Substitutions in a nanobody against a ribonuclease P protein component

The target is the ribonuclease P protein component from Chrysiogenaceae: MRTGKEFQEVYRHGKVFRNRHFVLVWHEGKPMKVGVVASKKVGNAVVRNRLKRCMREAFRLHRSHLTREGAMVLAARPSARDLKGRQVVESIVGLLRQARLL

The starting nanobody, numbered sequentially along its chain: QVQLVESGGGLVQAGGSLRLSCVVSGSISSNNTMGWYRQAPGKQRELVAAIRSGGKTAYVDSVKGRFTISKDNAKKTVYLQMNSLKPEDTADYFCNLWNILDEDANVWGQGTQVTVSS

Computed backbone of the complex, before any changes:
Amino acid sequence: MRTGKEFQEVYRHGKVFRNRHFVLVWHEGKPMKVGVVASKKVGNAVVRNRLKRCMREAFRLHRSHLTREGAMVLAARPSARDLKGRQVVESIVGLLRQARLL
Amino acid sequence: QVQLVESGGGLVQAGGSLRLSCVVSGSISSNNTMGWYRQAPGKQRELVAAIRSGGKTAYVDSVKGRFTISKDNAKKTVYLQMNSLKPEDTADYFCNLWNILDEDANVWGQGTQVTVSS
């Protein structure tokens, strides 16, 4: 379970950053990990699973460039429904920069 | 489902104090935040104070140093201690619960009136 019990500290204490398409909750500390969330408001299971894959890929592509170590939760907002993979990456990169993680 | 019931409002003189309570029925998750909003006649509803599940708090500037938000997890209750009350604090005060991942998923209480006389 990507956003369940193991992410409670992120939810309880993490800093929250938002842009139009995504929410990032960040809590500094080891080990580095990411959880991805797409609620039913975003779309059906096919849409949600595709977005989650894109979100994980965005994290994977930039993991080695992050300036700090910690746990994060990335959540898709309904406006992310129709984003393509490149758009997902660009939007998440913007959010990581907003959080000063890139 | 989650329901919120406020209490503790009333009439108080300027400089006085009140404590608002908000009792939560139903389940609260770690990604929920609770807070107090207020709405004066003819004005838009505004956030007054918020408390995260981990205890971190935030306040609007006009109440900092005078108001304190706190919670009692065992009683599933959120409090707003209001000290040094001013006439401009007069408003309906509403308890609110929302999800940090989905700010549109809100639960509101019915409100409790606070009137501060000069």

All structures and binding effects described here are computed, not measured.

Trial 1. Ser30→Val changes a CDR1 residue that only grazes Gln8, Tyr11 and Arg12 on a target helix. When the substitution is modeled, the complex is stabilized, and this variant becomes the reference. Val30 packs against target Tyr11 and Arg12. Its branched, nonpolar side chain probably covers the aromatic ring and the aliphatic stem of the arginine better than a small hydroxyl can.

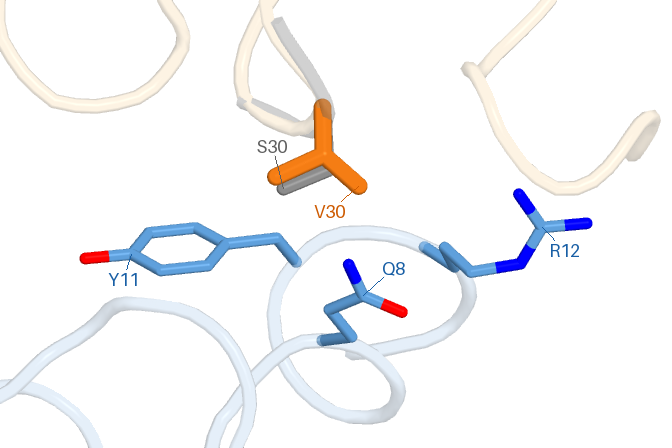
Ser30→Val beside target Gln8, Tyr11 and Arg12, with the old side chain in gray, the new one in orange and target residues in blue. The close-ups each come from a single predicted structure, whose polar contacts are dashed; the discussion ignores those that don't recur across predictions.

Trial 2. Asn31→Asp puts a charge on the next CDR1 residue, which packs against target Tyr11. The variant is predicted to lose a great deal of affinity, so the reference stays. No reliable bound arrangement emerges. The side chains are nearly the same shape, which points to the charge or the lost amide donor, but the contacts do not explain so large an effect.

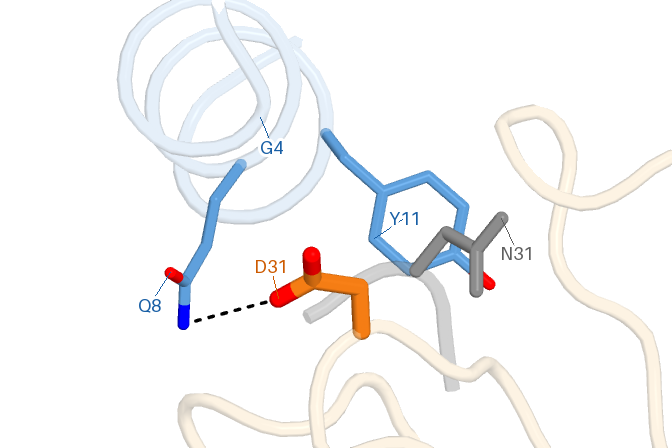
Asn31→Asp with target Gly4, Gln8 and Tyr11.

Trial 3. Ile100→Phe alters a CDR3 residue that rests on target Tyr11, Val16 and Val25 and makes a backbone hydrogen bond with Arg18. When you put phenylalanine here, predicted affinity falls steeply, and we keep isoleucine. The variant cannot be placed on the target with confidence. The patch is hydrophobic, but it may lack room for a rigid ring while the backbone stays within reach of Arg18.

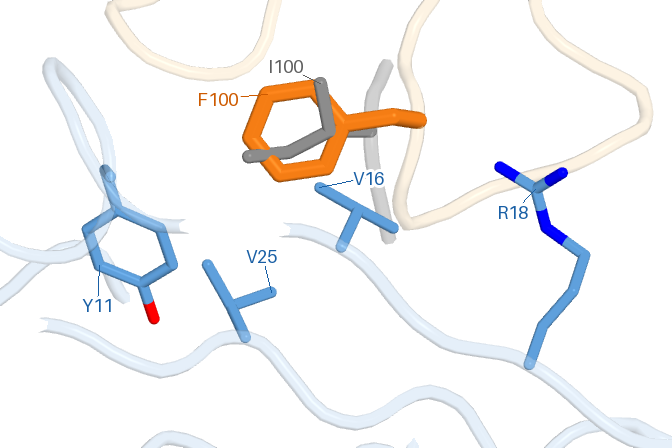
Ile100→Phe among target Tyr11, Val16, Arg18 and Val25.

Trial 4. Arg52→Tyr replaces the CDR2 residue that hydrogen-bonds to the backbone of target Tyr11 and Gly14. In the model, the complex is strongly destabilized, and the substitution is dropped. The binding mode becomes uncertain. Backbone carbonyls near the end of a helix are good acceptors, and a flexible side chain with NH donors can probably reach them in a way that a stiff phenol cannot.

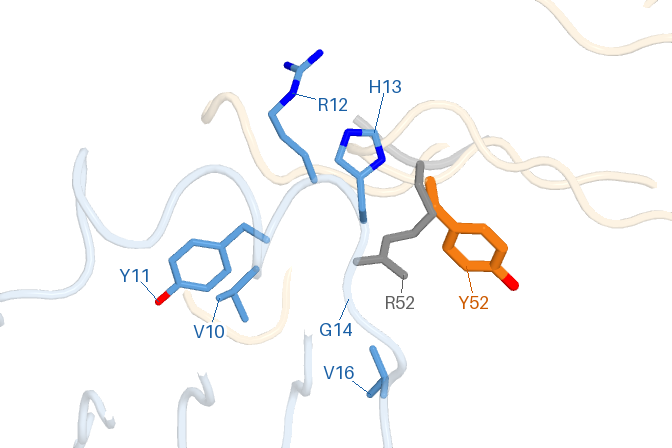
Arg52→Tyr superimposed on the reference pose, near target Tyr11, Arg12, His13 and Gly14.

Trial 5. Arg52→His + Ser53→Gly + Leu101→Met + Asp102→Glu spans CDR2 and CDR3. Arg52 bonds to the target backbone, and Ser53 brushes target Tyr11 and Arg12. Leu101 nestles among target Tyr11, Val37, Val73 and Ala75, while Asp102 forms a salt bridge with target Lys41. This variant is expected to bind far more weakly and is set aside. Its position on the target is unresolved. Each exchange looks modest, but several anchors change length or shape at once, and we cannot assign blame to any one.

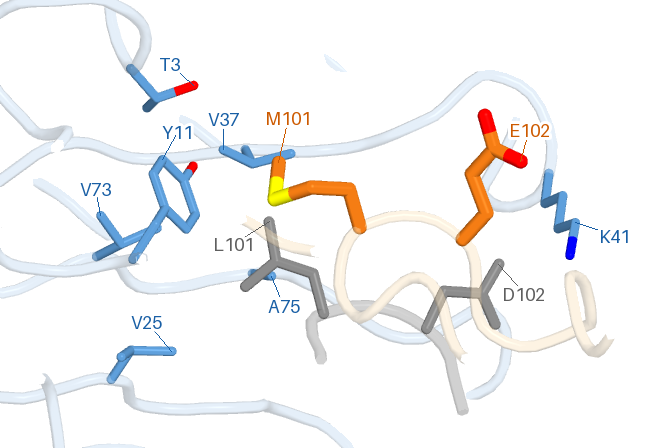
Leu101→Met and Asp102→Glu superimposed on the reference pose, with target Tyr11, Val37, Lys41, Val73 and Ala75.

Trial 6. Asp102→Gly removes the CDR3 side chain that lies against target Lys41 and pairs with its charge. With glycine in the binder, computed affinity drops sharply, so aspartate stays. There is no dependable model of the complex. Glycine offers neither charge nor packing surface, and it may also loosen the loop that presents Ile100 and Leu101.

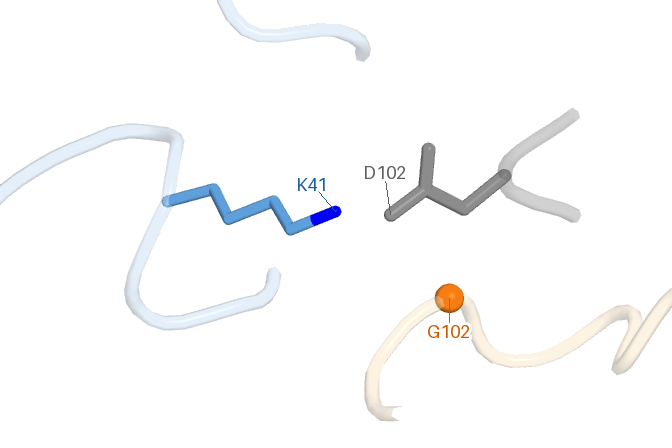
Asp102→Gly superimposed on the reference pose, beside target Lys41.

Trial 7. Ser53→Asp introduces an acid where CDR2 makes only glancing contact with target Tyr11 and Arg12. Modeling shows a much less stable complex, and the reference is unchanged. No convincing pose is found, despite the nearby target arginine. A carboxylate here may be costly to desolvate or may disturb the turn between binder Arg52 and Gly54.

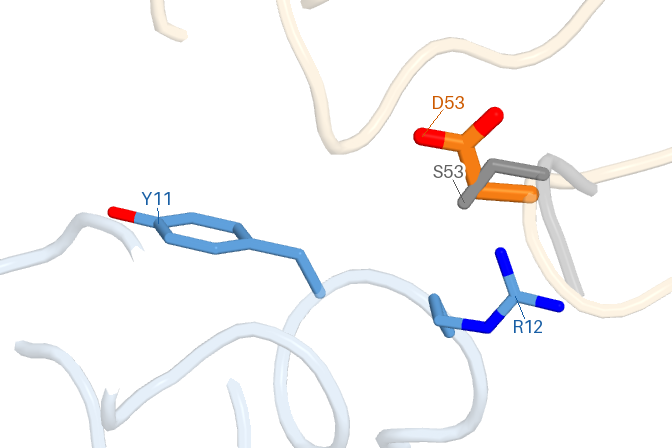
Ser53→Asp superimposed on the reference pose, with target Tyr11 and Arg12.

Trial 8. Asn31→Tyr swaps the small CDR1 amide lying on target Tyr11 for an aromatic ring. The variant is predicted to lose affinity and is not kept. Tyr31 finds no lasting contact with the target, and binder Val30 loses its packing on target Arg12. The larger residue seems to shift CDR1 instead of stacking on the target tyrosine.

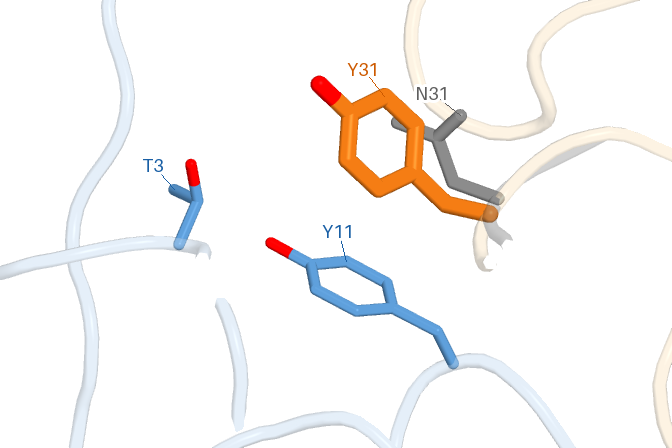
Asn31→Tyr with target Thr3 and Tyr11.

Trial 9. Asn31→Asp + Thr33→Val + Met34→Leu + Ala58→Lys combines three CDR1 substitutions with one in CDR2. Of the original residues, only Asn31 has a steady target contact, with Tyr11. When you put all four into the binder, predicted affinity rises, and they pass together into the new reference. Asp31 packs on Tyr11 as asparagine did, while the other three make no sustained contact. Since Asn31→Asp alone was very unfavorable, its effect evidently depends on its companions. They may support the loop conformation, but the contacts do not explain the gain, and none can be credited individually.

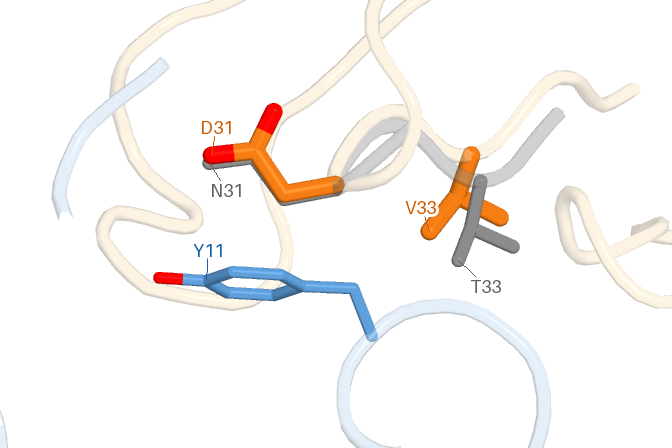
Asn31→Asp and Thr33→Val, with target Tyr11.

Trial 10. Val30→Gln + Arg52→Gly + Ser53→Asp + Glu103→Gly involves all three CDRs. In the reference, Val30 packs on target Met1, Tyr11 and Arg12, Arg52 bonds to the target backbone, and Ser53 skims the helix. Glu103 lies against target Arg18 and forms salt bridges with it and Arg77. The modeled complex is severely destabilized, and the set is discarded. No trustworthy pose remains. Stripping two polar anchors is a plausible cause, although Ser53→Asp was already damaging alone in an earlier background.

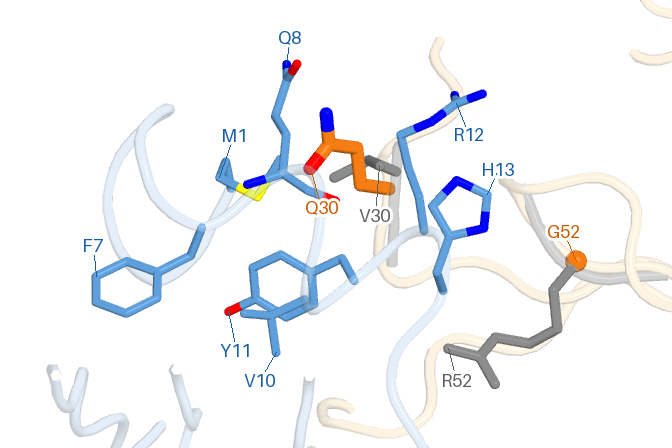
Val30→Gln and Arg52→Gly superimposed on the reference pose, near target Met1, Gln8, Tyr11 and Arg12.

Trial 11. Asp31→Thr + Ser53→Tyr + Gly54→Tyr + Leu101→Lys surrounds target Tyr11. Asp31 packs on it, Ser53 lies at its fringe, and Leu101 sits between it and target Val37, Val73 and Ala75. Gly54 makes a main-chain hydrogen bond with the backbone of target Arg12. The variant is expected to lose much of its affinity, so the reference stands. Its placement is unreliable. Burying lysine in a nonpolar hollow and crowding the CDR2 turn with rings could both be costly, but the trial does not separate the effects.

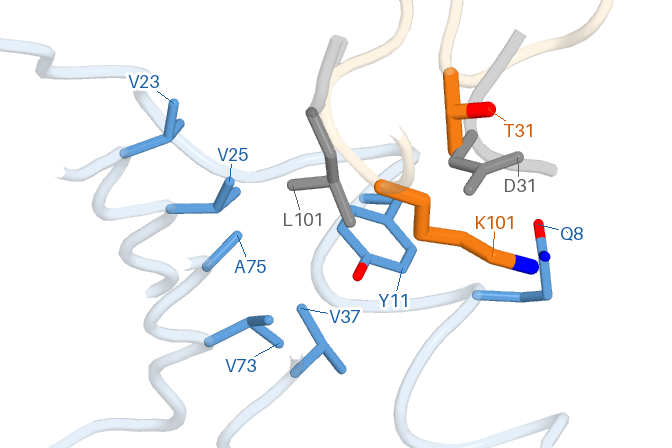
Leu101→Lys and Asp31→Thr, with target Gln8, Tyr11, Val37, Val73 and Ala75.

Trial 12. Ile100→Leu moves a side-chain branch in CDR3, where isoleucine now packs on target Tyr11 and Val25 and makes its backbone hydrogen bond with Arg18. When you put leucine in, predicted affinity holds about level, and the reference keeps isoleucine. Leu100 preserves those interactions and also reaches target Val16. Taken with the phenylalanine result, this suggests that the site accepts aliphatic residues of this size, with little preference between the two.

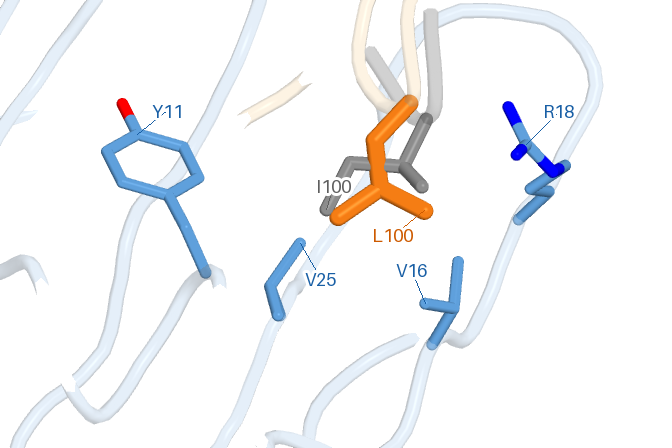
Ile100→Leu among target Tyr11, Val16, Arg18 and Val25.

Trial 13. Ser53→Glu places a longer acid at the CDR2 position that lightly touches target Tyr11 and Arg12. When it is modeled, the complex is destabilized, and serine is retained. Yet Glu53 packs against Arg12 and forms a salt bridge with it. An exposed ion pair may not repay the cost of desolvating and immobilizing two flexible side chains. Neither acid tried here helps, even with a positive partner at hand.

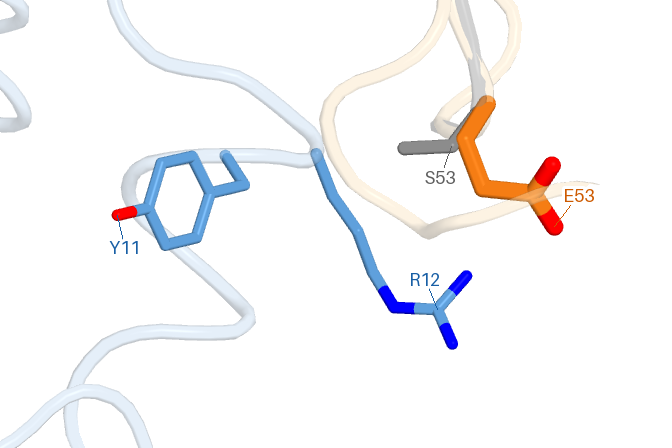
Ser53→Glu beside target Tyr11 and Arg12.

Trial 14. Asn106→Gln lengthens a CDR3 residue that has no persistent contact with the target. The variant is predicted to keep roughly the affinity of the reference and is not adopted. Gln106 also stays clear of the target, though binder Leu101 picks up packing on target Met1. A conservative exchange outside the interface apparently matters little.

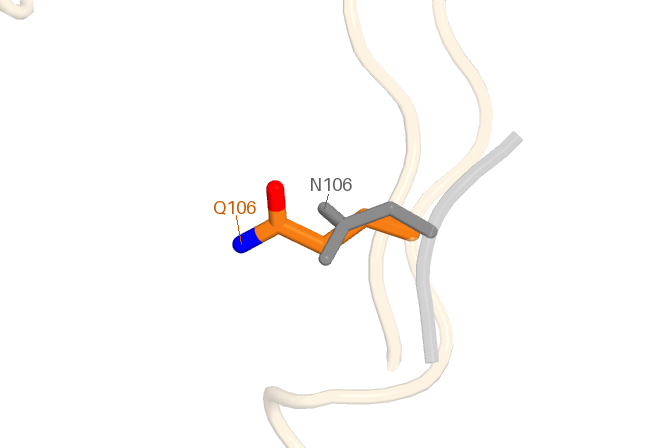
Asn106→Gln, with no target residue close enough to draw.

Trial 15. Trp98→Lys replaces a large aromatic residue early in CDR3 that likewise makes no steady target contact. With lysine in the binder, computed affinity rises, and this variant becomes the reference. Lys98 does not engage the target either, so direct contacts cannot explain the improvement. Removing the bulky indole may let CDR3 settle more favorably, but that is conjecture.

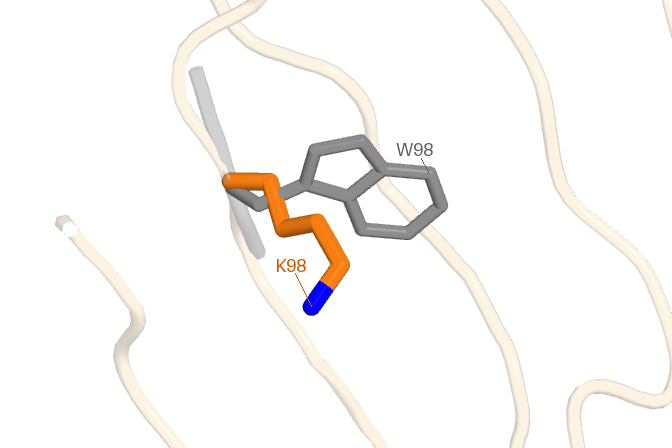
Trp98→Lys, with no target residue near enough to be shown.

Trial 16. Gly54→Lys adds a side chain where the CDR2 backbone hydrogen-bonds to the backbone of target Arg12. The modeled complex is greatly destabilized, so glycine stays. Lys54 packs on target Arg12 and His13, and binder Val30 gains contact with target Gln8, but the main-chain hydrogen bond is gone. Glycine probably allows a turn geometry or close approach that a side chain prevents, and positive charge beside Arg12 may add to the penalty.

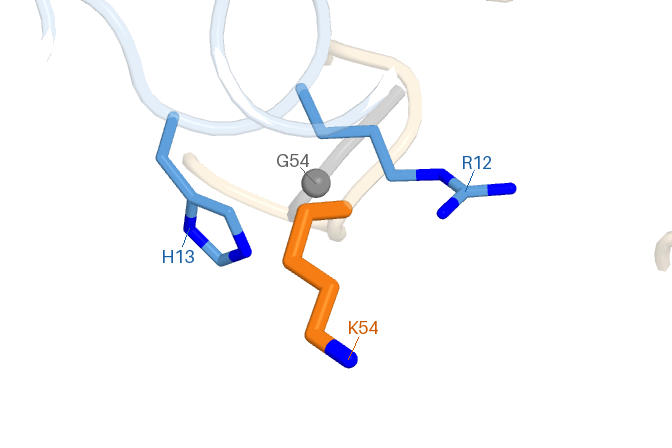
Gly54→Lys with target Arg12 and His13.

Trial 17. Val30→Leu + Asp31→Gln + Gly54→Val + Asn99→Leu enlarges or reshapes four residues. Val30 packs on target Tyr11 and Arg12, Asp31 rests on Tyr11, Gly54 bonds to the Arg12 backbone, and Asn99 in CDR3 just reaches target Met1. This variant is predicted to bind far less tightly and is not carried forward. It has no well-defined bound position. Losing Gly54 is a reasonable suspect after the previous trial, though the other substitutions may contribute.

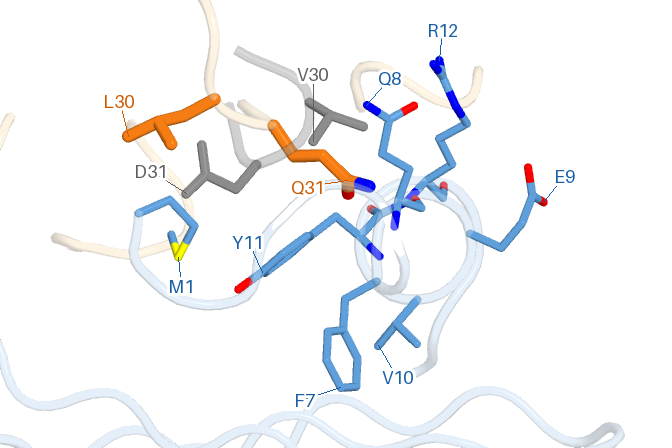
Asp31→Gln and Val30→Leu superimposed on the reference pose, near target Met1, Gln8, Tyr11 and Arg12.

Trial 18. Val30→Glu + Arg52→Leu + Ile100→Val + Asp102→Gly changes two packing residues and two polar ones. Val30 covers target Tyr11 and Arg12, Ile100 covers Tyr11 and Val25, Arg52 bonds to the target backbone, and Asp102 pairs with target Lys41. When you put these in, expected affinity falls a long way, and the reference remains. The complex cannot be modeled with confidence. Leucine has no side-chain donor, and Asp102→Gly was harmful alone, so we learn little about Glu30 or Val100 individually.

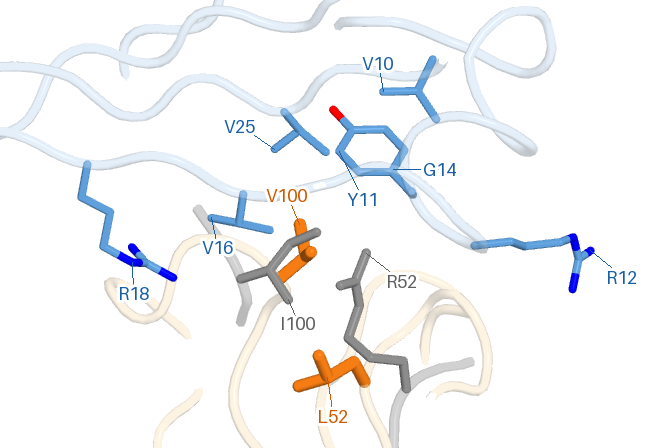
Ile100→Val and Arg52→Leu superimposed on the reference pose, with target Tyr11, Gly14, Val16, Arg18 and Val25.

Trial 19. Val30→Met + Arg52→Gln + Asp102→Trp + Ala105→Tyr revisits the packing on target Tyr11 and Arg12, the bonds to the Tyr11 and Gly14 backbone, and the salt bridge with target Lys41. Ala105 in CDR3 only brushes that lysine. When the set is modeled, the complex is destabilized, and the reference is kept. Gln52 preserves the backbone hydrogen bonds, consistent with a need for a flexible donor. Met30 packs on target Gln8 and Arg12 but leaves Tyr11, and Tyr105 makes no steady contact. Trp102 lies on target Val37, Ala38, Ser39 and Ala75, while binder Asp104 takes over the salt bridge with Lys41. Binder Ile100 trades target Val25 for Val16, and Leu101 loses target Val37. The rearranged packing probably fits less well, though no single substitution is isolated.

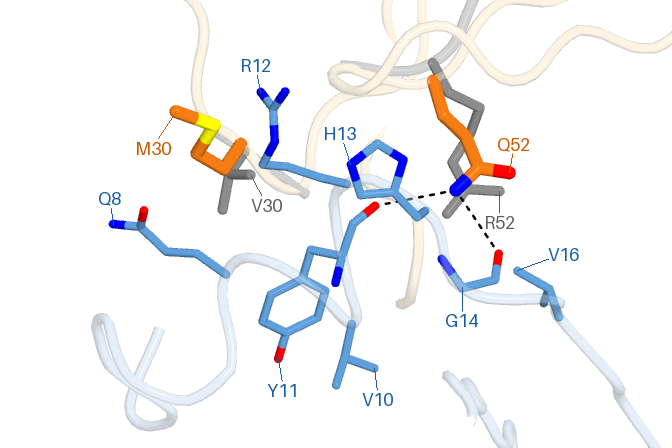
Arg52→Gln and Val30→Met, with target Gln8, Tyr11, Arg12 and Gly14.

The best design overall is the reference from trial 15, carrying Ser30→Val + Asn31→Asp + Thr33→Val + Met34→Leu + Ala58→Lys + Trp98→Lys. It is predicted to bind far better than the starting nanobody, and its interface is modeled with confidence.

Its sequence is: QVQLVESGGGLVQAGGSLRLSCVVSGSISVDNVLGWYRQAPGKQRELVAAIRSGGKTKYVDSVKGRFTISKDNAKKTVYLQMNSLKPEDTADYFCNLKNILDEDANVWGQGTQVTVSS

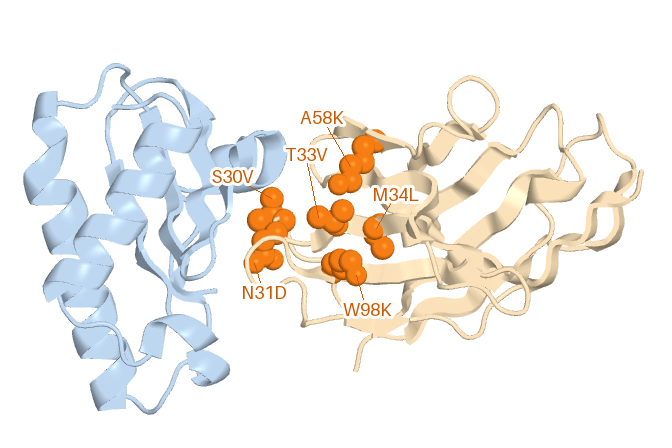
The whole final complex, with the target in pale blue, the binder in pale orange and side chains that differ from the start as orange spheres.

The predictions favor a binder that encloses target Tyr11 with compact side chains. On the helix side, that means valine at binder position 30 and a small residue at 31, where aspartate is favorable only alongside the substitutions at 33, 34 and 58. On the strand side, it means isoleucine or leucine at 100 against target Val25, with its backbone bonded to Arg18. Leucine at 101 fills the hollow by target Val37, Val73 and Ala75, although it was never varied alone.

Around this core, the models favor a flexible hydrogen-bond donor at binder position 52, with arginine the best supported, together with serine at 53 and glycine at 54 to meet the target backbone. Binder Asp102 and Glu103 complement target Lys41 and Arg18, with the firmer evidence for Asp102. Outside the contact surface, lysine is preferred to tryptophan at binder position 98.

The predictions argue against aromatic rings at binder positions 31, 52 and 100, acids at 53, giving up glycine at 54, and removing the side chain at 102. They favor preserving the close fit around target Tyr11 and the backbone hydrogen bonds over adding contacts at the rim.